# Mutating an antibody Fv against a thioesterase domain-containing protein

The target is a thioesterase domain-containing protein from Pseudomonadota.

Target sequence: MKADEINQFLKQAFSGGQPPVVEAADGQTARCRIAYHPHQIRPGGTLSGPTMMALADTAAYALVLSAIGFQPLAVTTNLSIHFMRKPKPKDLIADVRMMKLGKSLAVMDVAIHSDGEEDLVAHSVVTYSIPPQSHGEQTGAA

Starting Fv, numbered sequentially along each chain: VH: QVQLVQSGAEVKKPGASVKVSCKASGYTLTGYYLHWVRQAPGQGLEWMGYIRSEYGVTKYNEKFRGKATMTSDTSASTAYMELSSLRSDDTAVYYCARNEPGDLAFAYWGQGTTVTVSS VL: DIVMTQSPSTLSASVGDRVTITCKASQDIFDVLAWYQQKPGKAPKLLISDADDLQSGVPSRFSGSGSGTEFTLTISSLQPDDFATYFCQQLFNMTGTFGQGTKLEIK

Predicted structure:
């Protein structure tokens, strides 16, 4: 799937807010952005750990969709995250790279930084399970 | 071509430390996970942990937490593994290894570094 | 921690024999399992990734199977070059745990 198709699907699937925006996706890498909003800040005055975990997960899912096409049943089986630096009051960027695309698992390396900054605020490894595809069919689910 | 070249054999006394190097060529050290593996004489392979040098992220097998320290010098394309407070049961061959692109399995191995700890 | 239990510890066989080595994981690792061959004084050599994906340059007499918690390495017709020690490794969650090894010896 291309970035625009992924964004449209995420908007439909994402209940209760705005999903991260996919800026690029080519099946090997992806880039996602989540906009800075002051009310996303937890005690301590910066963007929250839960927000960065959600960004990592959604960005990894976007890469899966760009690599294998429409697969709404792919699910996160593991997410590990290392928080390295305090984010700046800017958008968060997730750069994702495919480390393994196997028959049943995708493993991805996610680097999160504040927009315009080279130093990471977090690093994550995200694993998605990929269910067996139905031969010759897609459900066409909306 | 991906190559991992390790430092030479070391003989140390108990209580000393040793730092094993692993020089990478044919790829950017910062782009990959580099693993360390131990093999005691006549024994199996033990995964020690990895370093993601670009981000400074490490993960250790609990058995080696506090014993091993993994670092890197990206300008020299070299990873290091340091063992502290050496004991005779730290005598082993130590390997660095890296995954194949698109896979997690260790397709590339250093030649190994023998560390001998004796009185 | 994921524990890998490999069996048998030692296997004696003759050239031309079919041999099977098994590896059991303490939890579901899907297909994220590798097999290695090691000869004395040498670094391990990757044979199979993702349970059944034969590496380039590895003879077709080697095969892998299994998923979830149980995996096998099969050598369909042993050759002299195959006498070595074999290790399985799980790579689920990036933790790289090895089985104990199987030494394949000439009978």
């Amino acid at each position: 799937m291309k970035a625009d198709e992924i964004n449209q699907f995420l908007k439909q699937a994402f209940s209760g807010g705005q999903p991260p925006v996919v800026e690029a996706a080519d099946g090997q890498t992806a880039r996602c952005r989540i906009a800075y909003h002051p009310h996303q800040i937890r005690p301590g005055g910066t963007l929250s750990g839960p927000t960065m975990m959600a960004l990592a997960d959604t960005a990894a899912y976007a890469l899966v969709l760009s690599a294998i096409g429409f697969q709404p049943l792919a699910v996160t089986t593991n997410l590990s995250i290392h928080f390295m630096r305090k984010p700046k009051p800017k958008d968060l960027i997730a750069d994702v790279r495919m480390m393994k695309l196997g028959k049943s698992l995708a493993v991805m390396d996610v680097a999160i930084h504040s927009d315009g900054e080279e130093d990471l605020v977090a690093h994550s490894v995200v694993t998605y399970s990929i269910p067996p595809q139905s031969h010759g069919e897609q459900t066409g689910a909306a | 071509q991906v190559q991992l070249v390790q430092s030479g054999a070391e003989v140390k006394k108990p209580g000393a430390s040793v730092k094993v190097s692993c020089k990478a060529s044919g790829y950017t050290l910062t782009g990959y996970y580099l693993h360390w593996v131990r093999q005691a004489p006549g024994q199996g392979l033990e995964w020690m942990g990895y370093i993601r040098s670009e981000y400074g992220v490490t993960k250790y097998n609990e058995k080696f937490r506090g014993k091993a320290t993994m670092t890197s010098d990206t300008s020299a394309s070299t990873a290091y593994m340091e063992l502290s407070s050496l004991r005779s049961d730290d005598t082993a061959v130590y390997y660095c290894a890296r995954n194949e692109p698109g896979d997690l399995a260790f397709a590339y191995w250093g030649q190994g570094t023998t560390v001998t700890v004796s009185s | 921690d994921i524990v890998m239990t490999q069996s048998p510890s030692t296997l004696s066989a003759s050239v031309g024999d079919r041999v099977t080595i098994t590896c059991k994981a303490s939890q579901d690792i899907f297909d994220v399992l590798a097999w290695y061959q090691q000869k004395p004084g040498k670094a391990p050599k990757l044979l199979i990734s993702d349970a059944d994906d034969l590496q380039s340059g590895v003879p077709s007499r080697f095969s892998g199977s299994g998923s979830g918690t149980e995996f096998t390495l099969t050598i369909s017709s042993l050759q002299p070059d195959d006498f070595a020690t074999y290790f399985c490794q799980q790579l689920f969650n990036m933790t790289g745990t090895f089985g104990q090894g199987t030494k394949l010896e000439i009978k």

Every structure and binding outcome described here is predicted by computation, not measured.

## VH Gly31→Lys and Asp103→Glu

In the starting design, VH Gly31 in CDR-H1 grazes target Arg97, and VH Asp103 in CDR-H3 just reaches target Met99. The two mutations are predicted to strengthen binding, and this mutant becomes the working design.

Glu103 remains a marginal contact, while Lys31 brings a positive charge near target Arg97, which is normally unfavorable. The benefit may be indirect: VH Tyr33 and Tyr55 now rest against target Asp109, although VL Asn93 loses its packing with target Asn78.

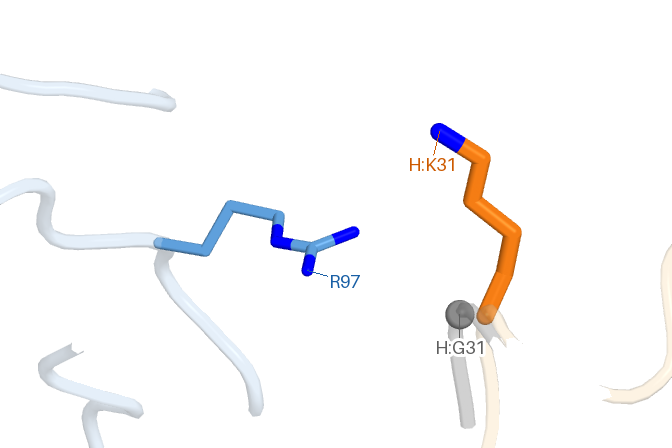
VH Gly31→Lys beside target Arg97, with the old residue in gray, the new one in orange and the target in blue. Throughout, dashed lines are the polar contacts of just the one model drawn; the text follows the consensus of the predictions, so the two can differ.

## VH Arg52→Leu, Asn99→Pro and Pro101→Glu

VH Arg52 in CDR-H2 forms a salt bridge with target Asp109 but also lies near target Arg97. VH Asn99 and Pro101 in CDR-H3 make no consistent target contact. The mutant is expected to enhance affinity, and all three mutations are kept.

Leu52 only brushes target Arg97, Asp109 and His123, and the new CDR-H3 residues stay off the target. VH Tyr33 and Tyr55 also lose some contacts. Relief of charge repulsion may outweigh these losses, or moving the proline may favor a useful loop shape.

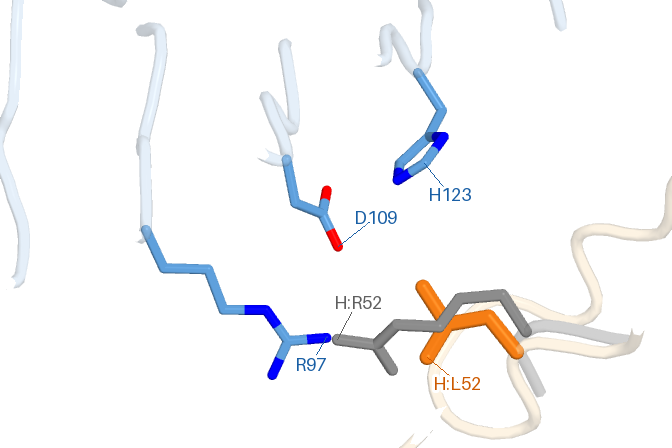
VH Arg52→Leu with target Arg97, Asp109 and His123.

## VH Leu52→Lys and Val57→Lys

Leu52 lightly touches target Arg97, Asp109 and His123, while Val57, also in CDR-H2, lies against target Met84 and His123. Placing lysine at both positions is predicted to weaken binding, so the working design stands.

Lys57 hydrogen-bonds to target His123 but leaves Met84, and VH Lys31 loses a backbone hydrogen bond to target Arg97. Lys52 returns positive charge to that arginine's vicinity without restoring the salt bridge, which fits the idea of repulsion here.

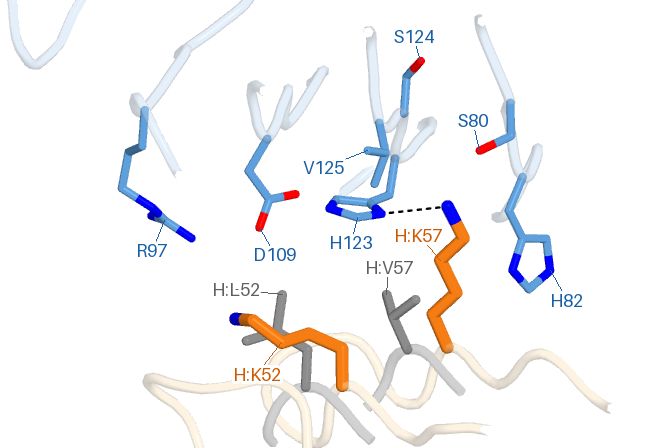
VH Leu52→Lys and Val57→Lys among target His82, Arg97, Asp109 and His123.

## VH Glu103→Ile and VL Phe92→Trp

VH Glu103 skims target Met99, and VL Phe92 in CDR-L3 leans on target Leu105. This pair is expected to reduce affinity and is dropped.

Ile103 makes no more of target Met99 than glutamate does, and Trp92 contacts target Asn78 instead of Leu105. Trading a hydrophobic partner for a polar one may be costly, as may losing the negative charge.

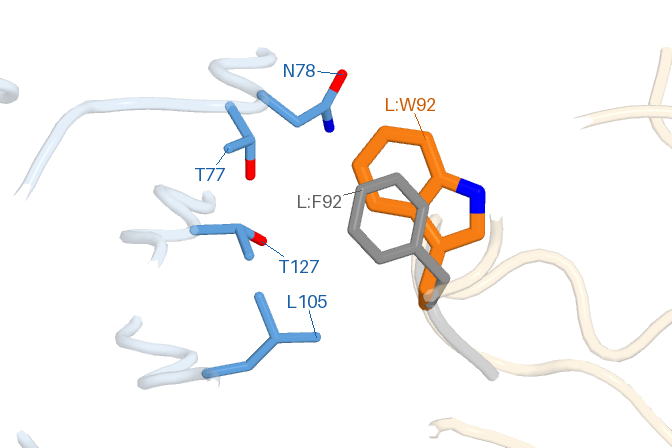
VL Phe92→Trp with target Thr77, Asn78, Leu105 and Thr127.

## VH Tyr33→Val and Leu104→Met

Tyr33 in CDR-H1 sits against target Met99 and hydrogen-bonds to target Asp109, while Leu104 in CDR-H3 contacts target Lys100. The mutations are predicted to weaken binding, and neither is kept.

Met104 extends to target Val107, VL Met94 gains hydrophobic contacts, and VH Glu54 pairs with target Arg97 as VH Lys31 loses its bond there. Val33, however, scarcely reaches target Met99 and has no hydroxyl. Losing tyrosine's combined packing and hydrogen bonding probably outweighs the gains.

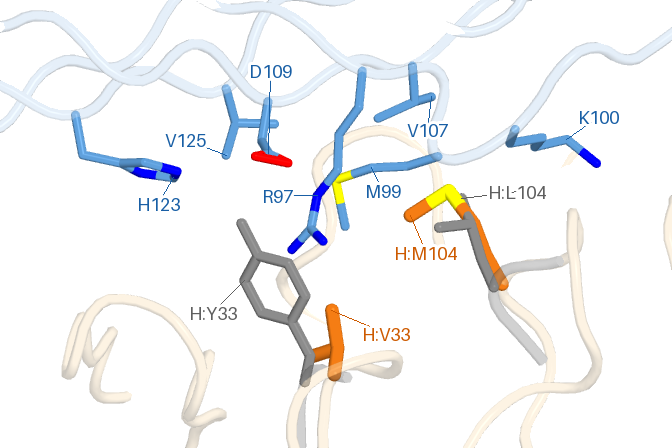
VH Tyr33→Val and Leu104→Met with target Met99, Lys100, Val107 and Asp109.

## VH Tyr55→Asp and VL Met94→Trp

VH Tyr55 in CDR-H2 covers target Ala111 and Leu120, and VL Met94 in CDR-L3 meets target Met99. The mutant is expected to reduce affinity sharply and is set aside.

Asp55 retains target Leu120 but loses Ala111, whereas Trp94 adds target Val107 and Val125. A carboxylate is a poor partner for a nonpolar patch, and the bulky indole may be hard to accommodate. Either could account for the decline.

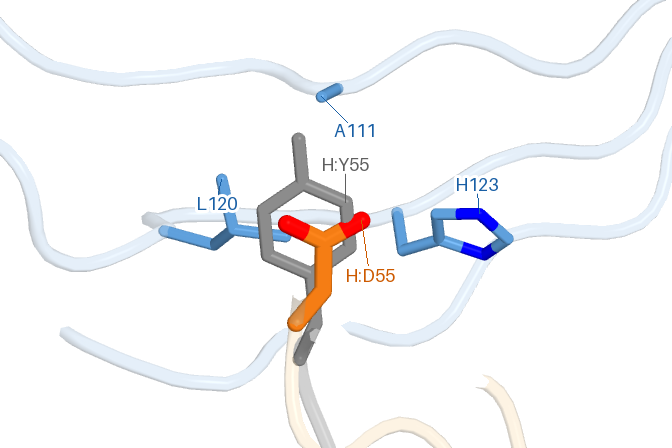
VH Tyr55→Asp with target Ala111, Leu120 and His123.

## VL Phe30→Ile and Val32→Phe

Both CDR-L1 residues contact target Leu105, and Phe30 also reaches target Ser129. These mutations are predicted to weaken binding greatly, leaving the working design unchanged.

Ile30 loses target Ser129, while Phe32 spreads across target Lys100, Leu105 and Val107. Broader contact need not mean a better fit: the ring may crowd position 32 while being missed at position 30.

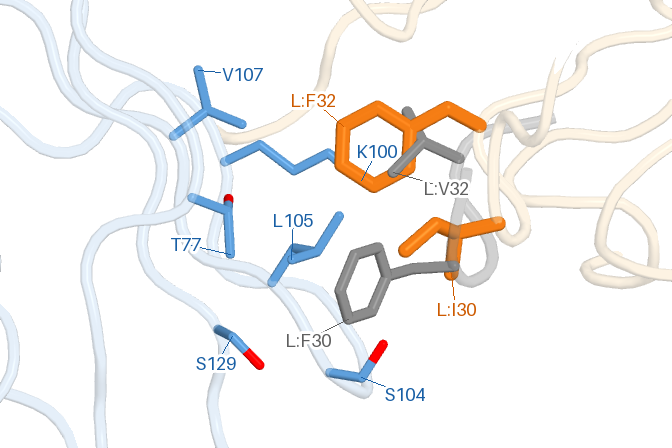
VL Phe30→Ile and Val32→Phe with target Lys100, Leu105, Val107 and Ser129.

## VH Lys31→Arg and Glu103→Thr

Lys31 has a backbone hydrogen bond with target Arg97, and Glu103 lies at the edge of target Met99. The combination is expected to reduce affinity and is not carried forward.

Arg31 keeps the bond but puts its charge close to the target arginine, and Thr103 remains a faint contact. VL Val32 shifts from target Leu105 to Lys100. Because lysine at 31 is also positive, repulsion alone is an incomplete explanation, and the missing glutamate may matter.

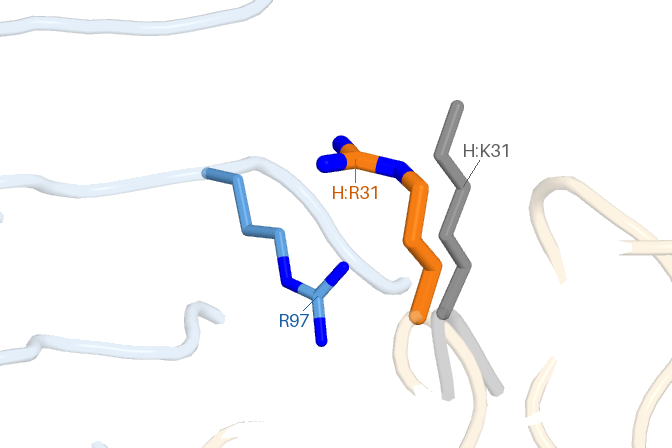
VH Lys31→Arg beside target Arg97.

## VH Val57→Met, Gly102→Phe and Glu103→Met

Val57 contacts target Met84 and His123. In CDR-H3, Gly102 passes lightly along target Met99, Lys100 and Leu101, and Glu103 grazes that same methionine. The triple mutant is predicted to weaken binding substantially and is discarded.

Met57 keeps valine's partners, Phe102 reaches target Gln28 and Met98, and Met103 forms a main-chain hydrogen bond with target Met99. The changed contacts suggest that CDR-H3 rearranges, perhaps at a cost, to house a ring in place of glycine.

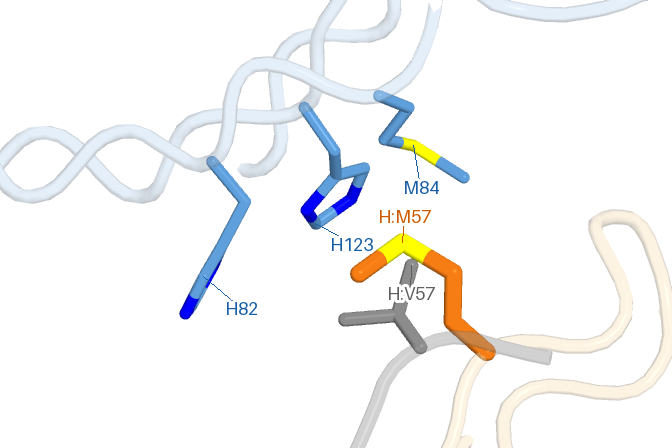
VH Val57→Met with target His82, Met84 and His123.

## VH Leu29→Phe and Ala105→Ser

Neither Leu29 in CDR-H1 nor Ala105 in CDR-H3 has a persistent contact with the target. Mutating them is expected to enhance affinity, and both changes enter the working design.

The new residues also stay off the target, but VH Tyr33 gains packing with target Asp109 and a hydrogen bond to target His123, while VL Met94 gains target Val107. One or both mutations may help position the loops that carry the contacts.

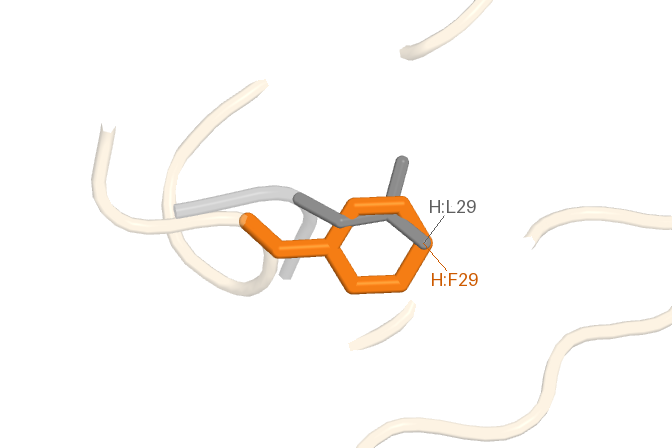
VH Leu29→Phe, with no target residue near enough to draw.

## VH Glu103→Met and VL Met94→Phe

In the new working design, VH Glu103 forms a salt bridge with target Lys100, and VL Met94 nestles against target Val107 and Val125. Replacing both is predicted to weaken binding markedly, so the mutant is rejected.

Met103 gives up the salt bridge and only brushes target Met99, while Phe94 keeps both valines. The lost charge pair is the clearest candidate cause, though a rigid ring may also fit less well than flexible methionine.

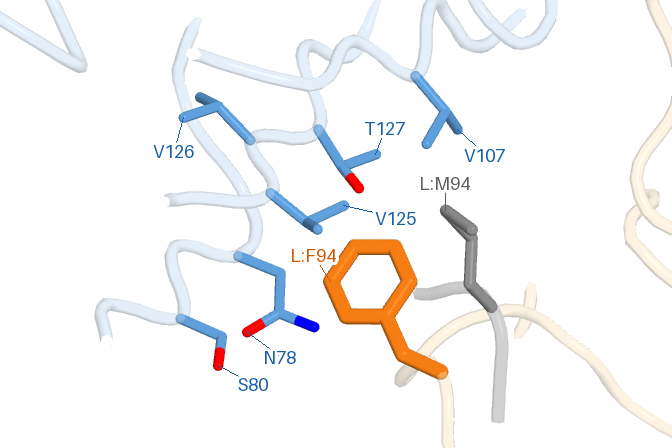
VL Met94→Phe with target Asn78, Val107, Val125 and Thr127.

## VH Tyr50→Phe and VL Asn93→Met

VH Tyr50 in CDR-H2 just touches target Val125. VL Asn93 in CDR-L3 lies against target Asn78 and hydrogen-bonds to target Thr127. The mutant is expected to reduce affinity and is not adopted.

Phe50 loses steady target contact, and Met93 keeps the packing without the hydrogen bond. VH Leu104 and VL Met94 also lose their contacts with the target valines, so the removed polar groups may help align the neighboring hydrophobic surfaces.

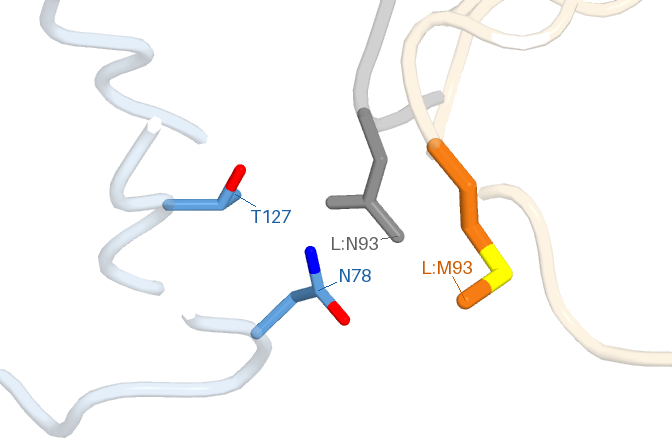
VL Asn93→Met with target Asn78 and Thr127.

## VH Gly102→Ser and VL Asp31→Thr

VH Gly102 skirts target Met99, Lys100 and Leu101, and VL Asp31 in CDR-L1 lightly meets target Lys103 and Ser104. These mutations are predicted to weaken binding severely and are left behind.

The faint contacts with target Leu101 and Lys103 disappear, and VL Met94 loses target Val107. Such small changes hardly explain the size of the effect. CDR-H3 may need glycine's backbone freedom, though the lost aspartate could contribute.

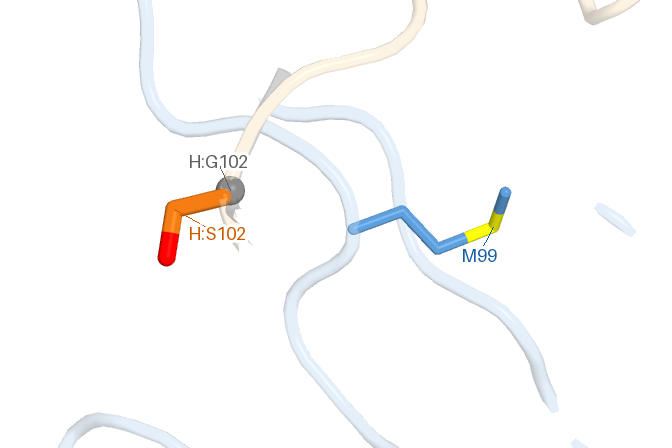
VH Gly102→Ser beside target Met99.

## VH Lys31→Leu and VL Asp53→Leu

VH Lys31 makes its backbone hydrogen bond with target Arg97, while VL Asp53 in CDR-L2 has no stable target partner. The pair is expected to reduce affinity, and the working design is retained.

Leu31 preserves the bond and Leu53 stays off the target, so the contacts do not explain the result.

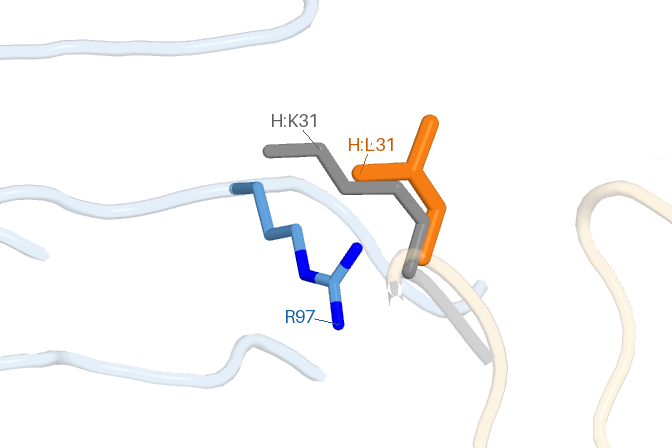
VH Lys31→Leu beside target Arg97.

## VL Phe30→Trp and Asp52→Arg

Phe30 rests on target Thr77, Leu105 and Ser129, and Asp52 in CDR-L2 forms a salt bridge with target Lys103. The mutant is predicted to leave binding about the same and does not replace the working design.

Trp30 holds the same partners, Arg52 loses the salt bridge, and VL Phe92 gains a backbone hydrogen bond to target Thr127. Either this charge pair contributes little or the other changes offset its loss.

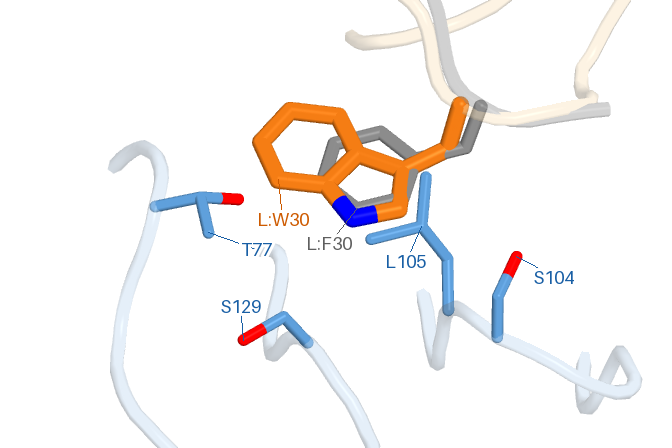
VL Phe30→Trp with target Thr77, Ser104, Leu105 and Ser129.

## VL Phe30→Met and Asn93→Gly

Phe30 spans target Thr77, Leu105 and Ser129, while Asn93 contacts target Asn78 and hydrogen-bonds to target Thr127. The mutations are expected to reduce affinity and are not kept.

Met30 touches target Ser104 and Leu105 but leaves Thr77 and Ser129. Gly93 hardly reaches target Thr127, and VH Tyr33 loses its bond to target His123. The missing ring and amide are both plausible causes.

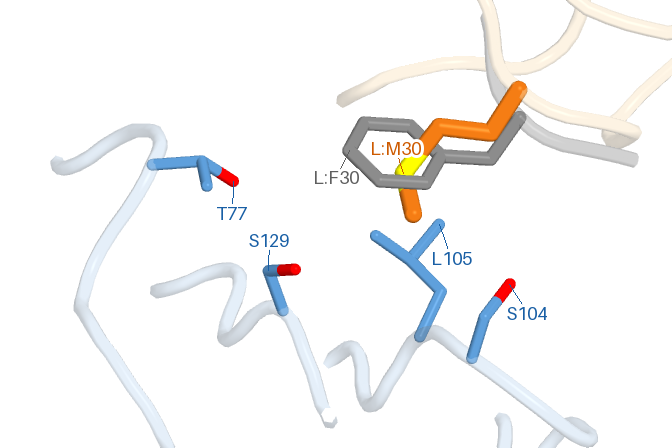
VL Phe30→Met with target Thr77, Ser104, Leu105 and Ser129.

## The final design and what the target favors

The best design carries VH Leu29→Phe, Gly31→Lys, Arg52→Leu, Asn99→Pro, Pro101→Glu, Asp103→Glu and Ala105→Ser, with VL unchanged. Together these mutations are expected to enhance affinity greatly over the start, and the interface is modelled with confidence.

Final Fv: VH: QVQLVQSGAEVKKPGASVKVSCKASGYTFTKYYLHWVRQAPGQGLEWMGYILSEYGVTKYNEKFRGKATMTSDTSASTAYMELSSLRSDDTAVYYCARPEEGELSFAYWGQGTTVTVSS VL: DIVMTQSPSTLSASVGDRVTITCKASQDIFDVLAWYQQKPGKAPKLLISDADDLQSGVPSRFSGSGSGTEFTLTISSLQPDDFATYFCQQLFNMTGTFGQGTKLEIK

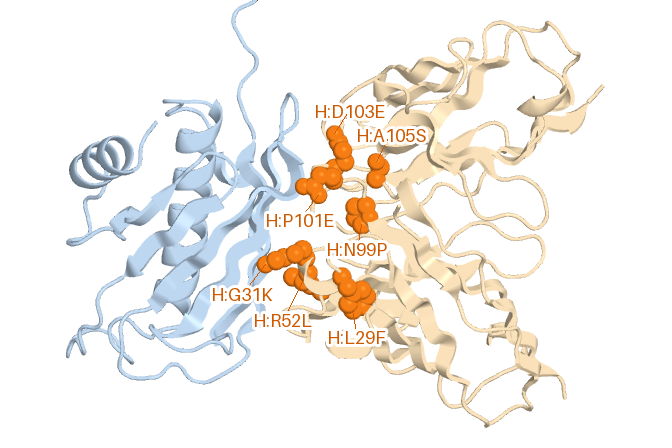
The final complex, with the target in pale blue, the binder in pale orange and the mutated side chains as orange spheres.

No mutation is tested alone, so preferences at single positions are inferences. The predictions favor aromatic and hydrophobic side chains over the target's strands and adjoining loops: VH Tyr33 on target Met99, VH Tyr55 on target Ala111 and Leu120, VH Val57 on target Met84 and His123, and VL Phe30, Val32 and Phe92 around target Leu105. VH Leu104 and VL Met94 share target Val107.

They also favor hydrogen bonds from VH Tyr33 to target Asp109 and His123, and from VL Asn93 to target Thr127. Acidic residues at VH 103 and VL 50 pair with target Lys100, whereas the salt bridge from VL Asp52 appears more negotiable.

The predictions argue against positive charge at VH 52, replacing VH Gly102 or Glu103, removing the contacting aromatic rings, and adding bulky rings at VL 32 or 94. They also reward some changes to loop residues that make no steady target contact, probably because these help place the residues that do.